The surface we are looking at is a short stretch of helix and the loop that runs out of it, on an archaeal polymerase nucleotidyl transferase domain-containing protein. An antibody Fv covers this patch with both of its chains.

Here is the target: MEIIERRKKERTRIIEEAREWVSTLGFRLTVILIGSYARGDFNLWSDVDILLVSDVFQGNPLNRLKMVNPPPGYEVIPVNTYEFLENMRKKNVLIQEASKHGIILRDDLNLAKHLKKTEEQ

And here is the starting antibody: VH: QVQLVQSGAEVKKPGASVKVSCKAFGYTFTNGAIHWVRQAPGQGLEWVGWIIPGNGGTRYAQKFQGRVTMTRDTSISTAYMELSRLRSDDTAVYYCARYNTGVNGLGIDYWGQGTMVTVSS VL: DIQMTQSPSSVSASVGDRVTIACQASQSISDHLNWYQQRPGKAPQLLIYKASNLQSGVPSRFSGSGSGTDFTLTINSLQPEDFATYYCQQSISYPWTFGGGTKLEIK

The two are predicted to dock like this:
Amino acid sequence: MEIIERRKKERTRIIEEAREWVSTLGFRLTVILIGSYARGDFNLWSDVDILLVSDVFQGNPLNRLKMVNPPPGYEVIPVNTYEFLENMRKKNVLIQEASKHGIILRDDLNLAKHLKKTEEQ
Amino acid sequence: QVQLVQSGAEVKKPGASVKVSCKAFGYTFTNGAIHWVRQAPGQGLEWVGWIIPGNGGTRYAQKFQGRVTMTRDTSISTAYMELSRLRSDDTAVYYCARYNTGVNGLGIDYWGQGTMVTVSS
Amino acid sequence: DIQMTQSPSSVSASVGDRVTIACQASQSISDHLNWYQQRPGKAPQLLIYKASNLQSGVPSRFSGSGSGTDFTLTINSLQPEDFATYYCQQSISYPWTFGGGTKLEIK
Repeated sequence: MEIIERRKKERTRIIEEAREWVSTLGFRLTVILIGSYARGDFNLWSDVDILLVSDVFQGNPLNRLKMVNPPPGYEVIPVNTYEFLENMRKKNVLIQEASKHGIILRDDLNLAKHLKKTEEQ
Repeated sequence: QVQLVQSGAEVKKPGASVKVSCKAFGYTFTNGAIHWVRQAPGQGLEWVGWIIPGNGGTRYAQKFQGRVTMTRDTSISTAYMELSRLRSDDTAVYYCARYNTGVNGLGIDYWGQGTMVTVSS
Repeated sequence: DIQMTQSPSSVSASVGDRVTIACQASQSISDHLNWYQQRPGKAPQLLIYKASNLQSGVPSRFSGSGSGTDFTLTINSLQPEDFATYYCQQSISYPWTFGGGTKLEIK
């Protein structure tokens, strides 16, 4: 039994499934896989943690989540571009994790370059 | 060249079910969701739902919830839509379609040829 | 659900005319508006995405504009091959919804 090979296959499967789910969202956004699947230290109970950046996200968090309707087992964090850049400026822990371990699933807003700059710091 | 090829026309009685197939060519079948859209004779377009080929996840318009089932067989790159308890107002052309995402796309860029489903008493 | 209202429902025009088709959303959809052309007996074809971007292969006589709730499709110098039905569609939220269509007839 090769536990390491099974974990690599499971991580790849989750990344491809997340990318595919993201393809159902019909508005402009940047999507970053974060958390344990991005780091590789996931377990059986880990959520699929996803940072969604889009300027369609305005107002309260419940309305934002209704626009997305994530699958079971997904933890989605919907922020707008201003919030994303502000949290980056403030060196927010979530954005630091995204810069260090994040996997870009979609980048309509061309924000990946900002994550690269954060990594260099 | 991307192509979606659908099964042939169907004639059904009220209360029956119909299953329409959609075979994908020219791209990796698991690289995006397959949408279903219908058009009643002489009328406009109506979104039915989508399926994610990679894991079989689905979303249906509320109008069809409980009557539609979308499935797929990844070994033959084919998506299916089954509509049950057919009524005369289900008479329509049913299209499968691919939604393009990314920096320079955000629309339904490939459509199947359509499958006419006629429900007559 | 976001309702999409197209006007006019039909228009008759001559080759060389300029035609404008309107589409109105019941709430803001930002620029998440697509236009499709459907010729008789054919599947729809994507014409314009994100309100104003021409799909590859679409002639430059087509243009789109608008944001928020009010959008237009303009055809400059109408050609015989342009007779078709035109649909707008919002992609910001599910269910995706289409306008009722505008049938363009060439005299």

Every structure and every effect on binding comes from computation rather than measurement. Residues are numbered sequentially along each chain, without an antibody numbering scheme.

At the start, heavy-chain W50 and I52 lie against the target helix near T24. Heavy-chain Y99 and light-chain S91 meet the target loop at G26, while heavy-chain L106 and light-chain D31 engage target R28. Each round edits the current lead, which for now is this starting design.

## Round 1: heavy-chain P53N

We begin in CDR-H2 with heavy-chain P53N, replacing a proline that only grazes target E20. The modelled interaction gets much weaker, and the antibody can no longer be placed reliably. So slight a contact hardly explains that loss. More likely, the rigid proline ring helps shape the loop for its neighbours.

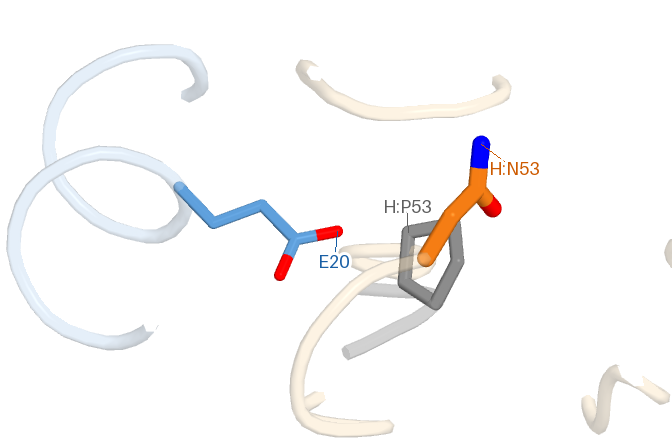
Heavy-chain P53N is laid onto the lead's pose near target E20, with the old side chain gray, the new one orange and the target's residues blue. Only one of the repeated predictions is pictured each time, with dashes for its possible hydrogen bonds; the text goes by what most predictions agree on, which may be fewer bonds.

## Round 2: heavy-chain G32L

Heavy-chain G32L adds a side chain in CDR-H1, where the glycine lightly brushes target E20 and S23. The result is a far weaker modelled interaction, with no dependable structure to inspect. Leucine may be too large for a position this close to the helix.

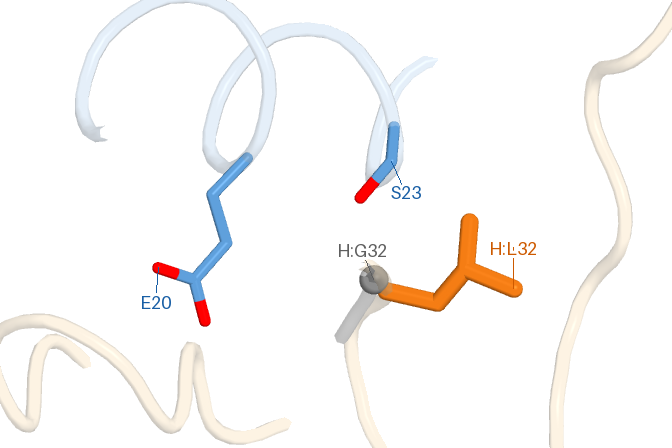
Heavy-chain G32L is shown beside target E20 and S23.

## Round 3: heavy-chain I52N and Y99V

Now heavy-chain I52N and Y99V come together. The isoleucine rests on target E20, W21 and T24, and the CDR-H3 tyrosine lies against target G26, hydrogen bonding to its backbone. The modelled interaction weakens sharply, leaving the new contacts uncertain. Plausibly both helix packing and the loop bond suffer, but this pair cannot tell us which matters more.

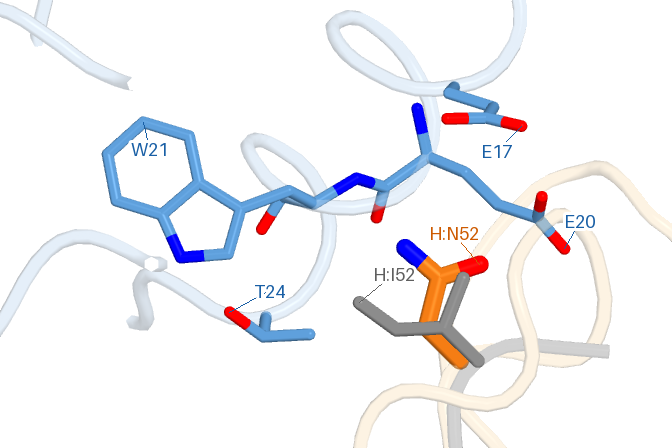
Heavy-chain I52N is overlaid on the lead's pose among target E17, E20, W21 and T24.

## Round 4: heavy-chain Y99I

Heavy-chain Y99I changes only the tyrosine that bonds to target G26. Here too the modelled interaction is much weaker, and no trustworthy arrangement emerges. Isoleucine is hydrophobic, but it has neither the flat ring nor the hydroxyl, and this site probably needs one or both.

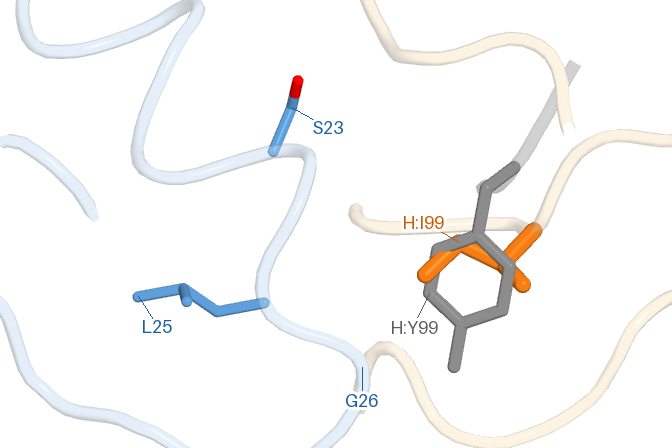
Heavy-chain Y99I appears with target S23, L25 and G26.

## Round 5: heavy-chain A33L and light-chain Y94G

Next we pair heavy-chain A33L with light-chain Y94G. The alanine's backbone hydrogen bonds to target S23, while the CDR-L3 tyrosine leans on target T24 and bonds to its backbone. Together the edits greatly weaken the modelled interaction, and its geometry becomes unclear. Leucine could crowd the helix, glycine could leave a gap, or both.

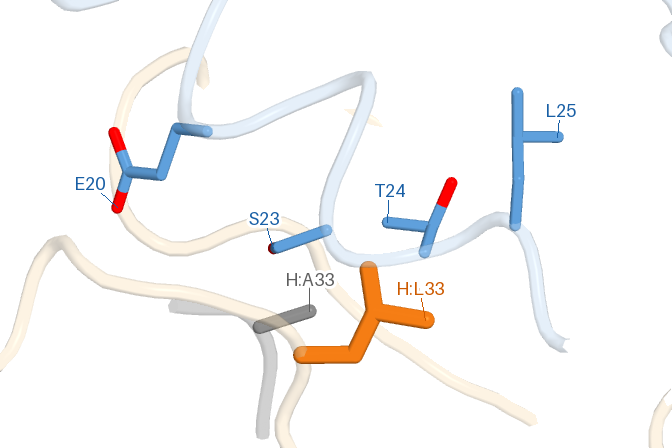
Heavy-chain A33L is superimposed on the lead's pose beside target E20, S23, T24 and L25.

## Round 6: heavy-chain G54R and light-chain Y94I

Heavy-chain G54R alters a CDR-H2 residue whose backbone bonds to target E20, and light-chain Y94I replaces the tyrosine on target T24. We get a much weaker modelled interaction, without a reliable placement. Arginine might seem suited to a nearby glutamate, but its bulk may be awkward, and isoleucine cannot supply the tyrosine's hydrogen bond. Either could be responsible.

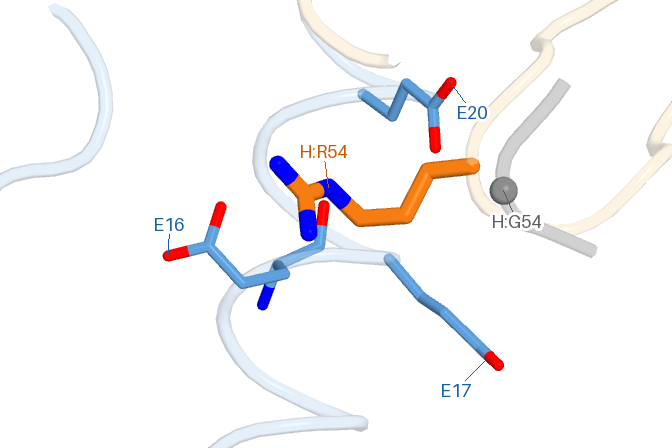
Heavy-chain G54R is laid onto the lead's pose near target E16, E17 and E20.

## Round 7: heavy-chain G54Y and V103L

Heavy-chain G54Y changes the same glycine beside target E20, while heavy-chain V103L changes a CDR-H3 residue with no consistent target contact. The modelled interaction comes out far weaker, and the new contacts cannot be assigned. A large ring may fit poorly against the helix, though the leucine could also disturb its own loop.

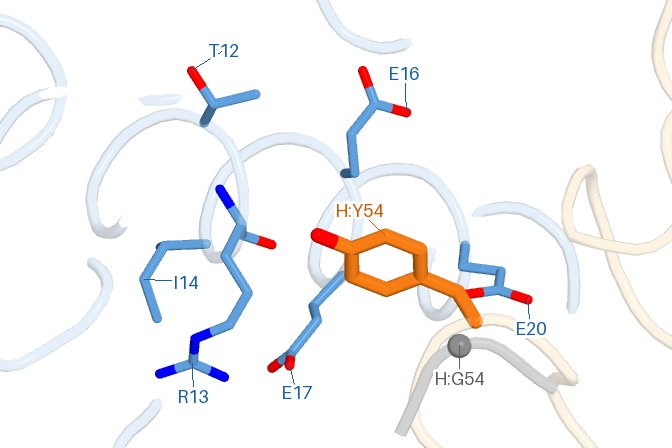
Heavy-chain G54Y is overlaid on the lead's pose, with target residues including R13, E16, E17 and E20.

## Round 8: heavy-chain Y99G

Heavy-chain Y99G strips away the whole side chain that meets target G26. This weakens the modelled interaction severely, and the antibody has no well-defined position. The likely cost is lost packing and hydrogen bonding, perhaps with a looser CDR-H3 as well.

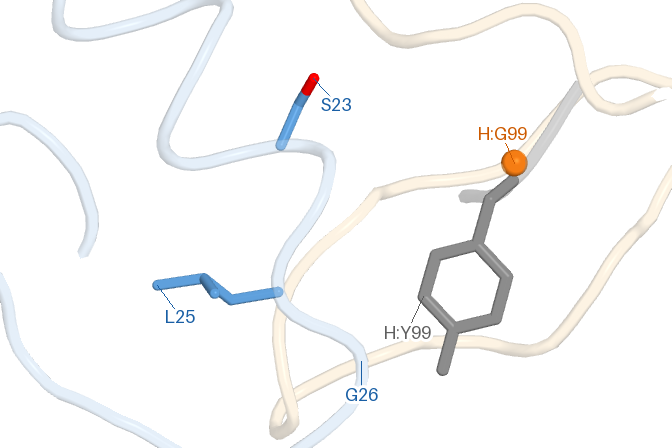
Heavy-chain Y99G is superimposed on the lead's pose by target S23, L25 and G26.

## Round 9: heavy-chain Y99L

With heavy-chain Y99L, leucine takes the tyrosine's place against target G26. Again the modelled interaction is far weaker, with no convincing complex. Leucine branches differently from isoleucine yet also fares badly, which suggests that aliphatic bulk cannot stand in for a ring carrying a hydrogen bond donor.

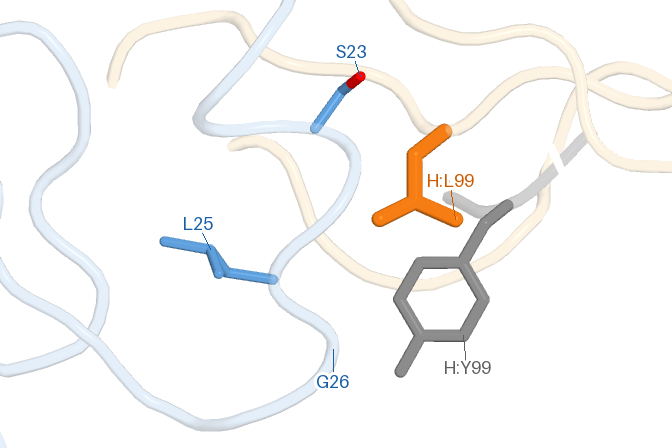
Heavy-chain Y99L is shown with target S23, L25 and G26.

## Round 10: heavy-chain I52L

Heavy-chain I52L exchanges the isoleucine on target E20, W21 and T24 for its isomer. The modelled interaction gets much stronger, and this variant becomes the current lead.

Leucine touches the same residues, so the contacts alone do not explain the gain. Moving the branch one carbon away from the backbone may let the side chain settle more comfortably against the helix.

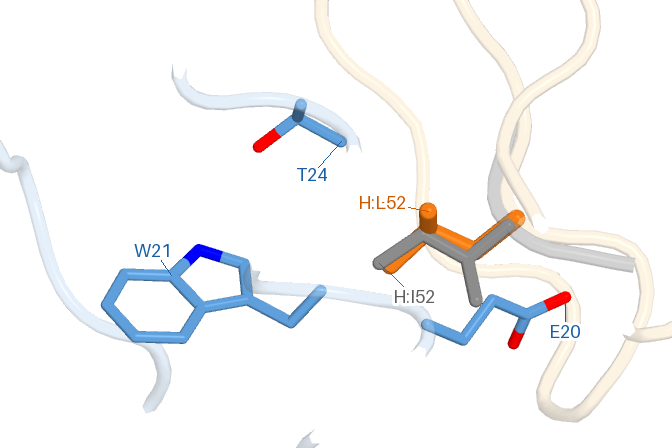
Heavy-chain I52L appears against target E20, W21 and T24.

## Round 11: heavy-chain N31K and V103T

Heavy-chain N31K replaces a CDR-H1 asparagine that skims target E20, and heavy-chain V103T replaces the valine that lacks a lasting contact. The modelled interaction strengthens, so both edits join the current lead.

The lysine forms a salt bridge with target E16, while the threonine still has no regular partner. Elsewhere, heavy-chain R59 now rests on target N69. Charge pairing with the acidic helix is an appealing explanation, but neither edit is tested alone.

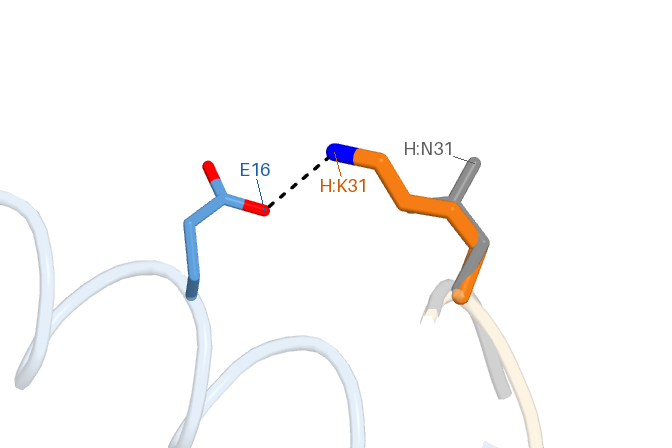
Heavy-chain N31K is shown next to target E16.

## Round 12: light-chain Y94N

Light-chain Y94N changes just the tyrosine that covers target T24 and bonds to its backbone. The modelled interaction gets weaker, and we keep the tyrosine. Asparagine makes no persistent contact with the target. It can form hydrogen bonds, but is probably too short to reach this partner.

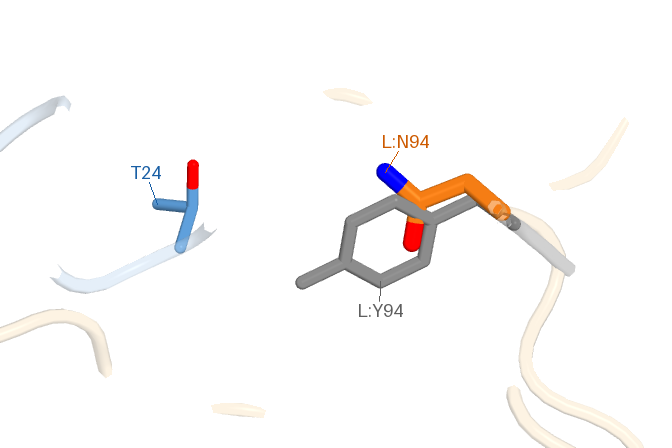
Light-chain Y94N appears with target T24.

## Round 13: heavy-chain T30H

Back in CDR-H1, heavy-chain T30H replaces a threonine in glancing contact with target E20. The modelled interaction is essentially unchanged, and the current lead stays. Histidine also just brushes that glutamate, suggesting a peripheral position where neither side chain contributes much.

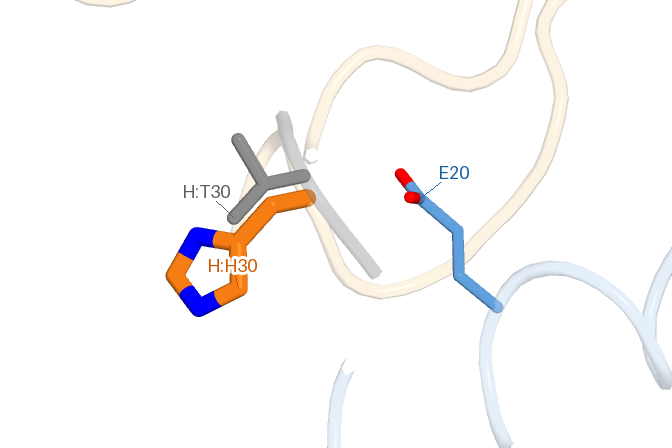
Heavy-chain T30H is shown near target E20.

## Round 14: light-chain H32Y

Light-chain H32Y edits CDR-L1, where the current lead's histidine sits against target F27. This gives a stronger modelled interaction, and the tyrosine is carried forward.

It spreads across target F27, R28 and V56 and hydrogen bonds to the R28 backbone. The backbones of heavy-chain T101, G102 and G105 also gain bonds to that arginine, and a close like-charge approach between it and light-chain K50 disappears. The larger ring may help seat the arginine where CDR-H3 can hold it.

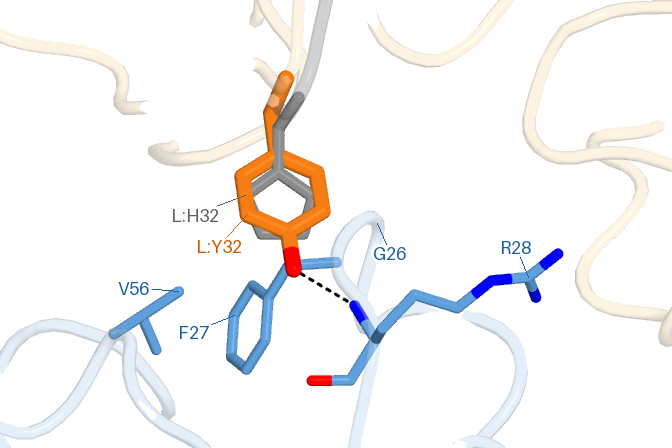
Light-chain H32Y appears among target G26, F27, R28 and V56.

## Round 15: heavy-chain T101H and light-chain Y32N

Heavy-chain T101H comes with light-chain Y32N. The threonine touches target S23 and R106 and bonds through its backbone to target R28; the tyrosine covers target F27, R28 and V56. The modelled interaction weakens, so neither edit is kept.

Histidine retains the packing, but its backbone bonds to target R106 instead. Asparagine only skims the target, and R28 loses its bond to heavy-chain G105 and its contact with heavy-chain L106. A looser hold on that arginine is the likely cause, though we cannot divide the blame.

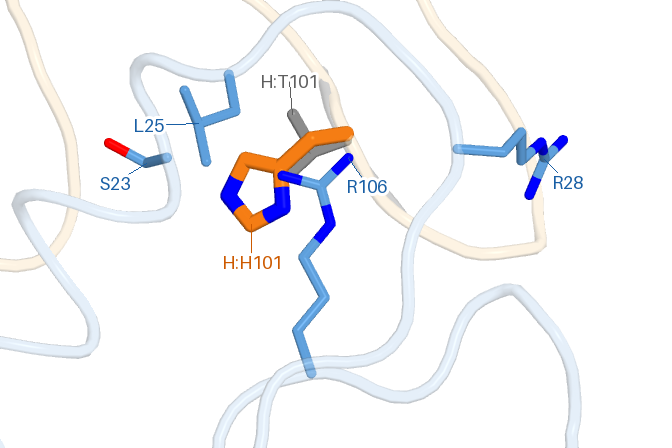
Heavy-chain T101H is shown with target S23, L25, R28 and R106.

## Round 16: heavy-chain G54N

Heavy-chain G54N puts asparagine where glycine's backbone bonds to target E20. The modelled interaction holds about level, and the current lead keeps its glycine. The backbone bond survives the edit, so glycine is not essential here. Asparagine is modest in size and often adopts the turn conformations that glycine does, which may explain the tolerance.

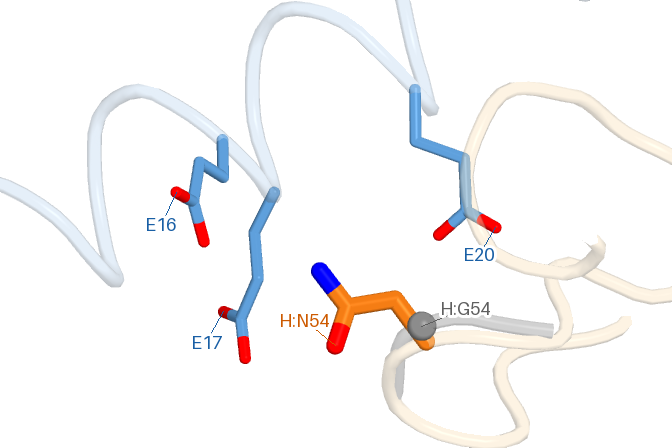
Heavy-chain G54N appears beside target E16, E17 and E20.

## What this target wants

The best design overall carries heavy-chain N31K, I52L and V103T, plus light-chain H32Y. Its interface is confidently predicted, and its modelled interaction is much stronger than the starting design's.

Here is its sequence: VH: QVQLVQSGAEVKKPGASVKVSCKAFGYTFTKGAIHWVRQAPGQGLEWVGWILPGNGGTRYAQKFQGRVTMTRDTSISTAYMELSRLRSDDTAVYYCARYNTGTNGLGIDYWGQGTMVTVSS VL: DIQMTQSPSSVSASVGDRVTIACQASQSISDYLNWYQQRPGKAPQLLIYKASNLQSGVPSRFSGSGSGTDFTLTINSLQPEDFATYYCQQSISYPWTFGGGTKLEIK

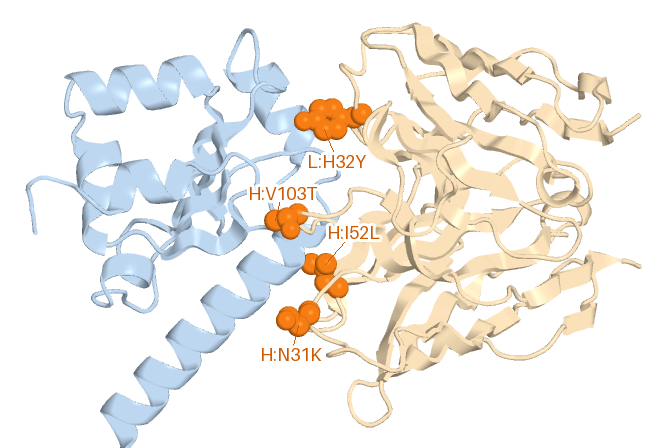
The final complex shows the target in pale blue and the antibody in pale orange, with side chains that differ from the start as orange spheres.

Along the target helix, the predictions favor leucine at heavy-chain 52, against E20 and W21, and tyrosine at light-chain 94, joining heavy-chain W50 on T24. Lysine at heavy-chain 31 may add useful charge pairing with target E16, though its evidence is shared with heavy-chain V103T.

Along the target loop, they favor tyrosines that both pack and reach the backbone: heavy-chain Y99 at G26, and light-chain Y32 at F27 and R28. They also favor keeping the CDR-H3 backbone bonded to that arginine.

The predictions argue against shrinking these tyrosines, making heavy-chain 99 aliphatic, or putting leucine at heavy-chain 32 or asparagine at heavy-chain 53, where the original residues matter despite their faint contacts. Bulk at heavy-chain 33 or 54 is suspect too, although it appears only in paired edits. Histidine at heavy-chain 30 and asparagine at heavy-chain 54 are tolerated, with no predicted gain.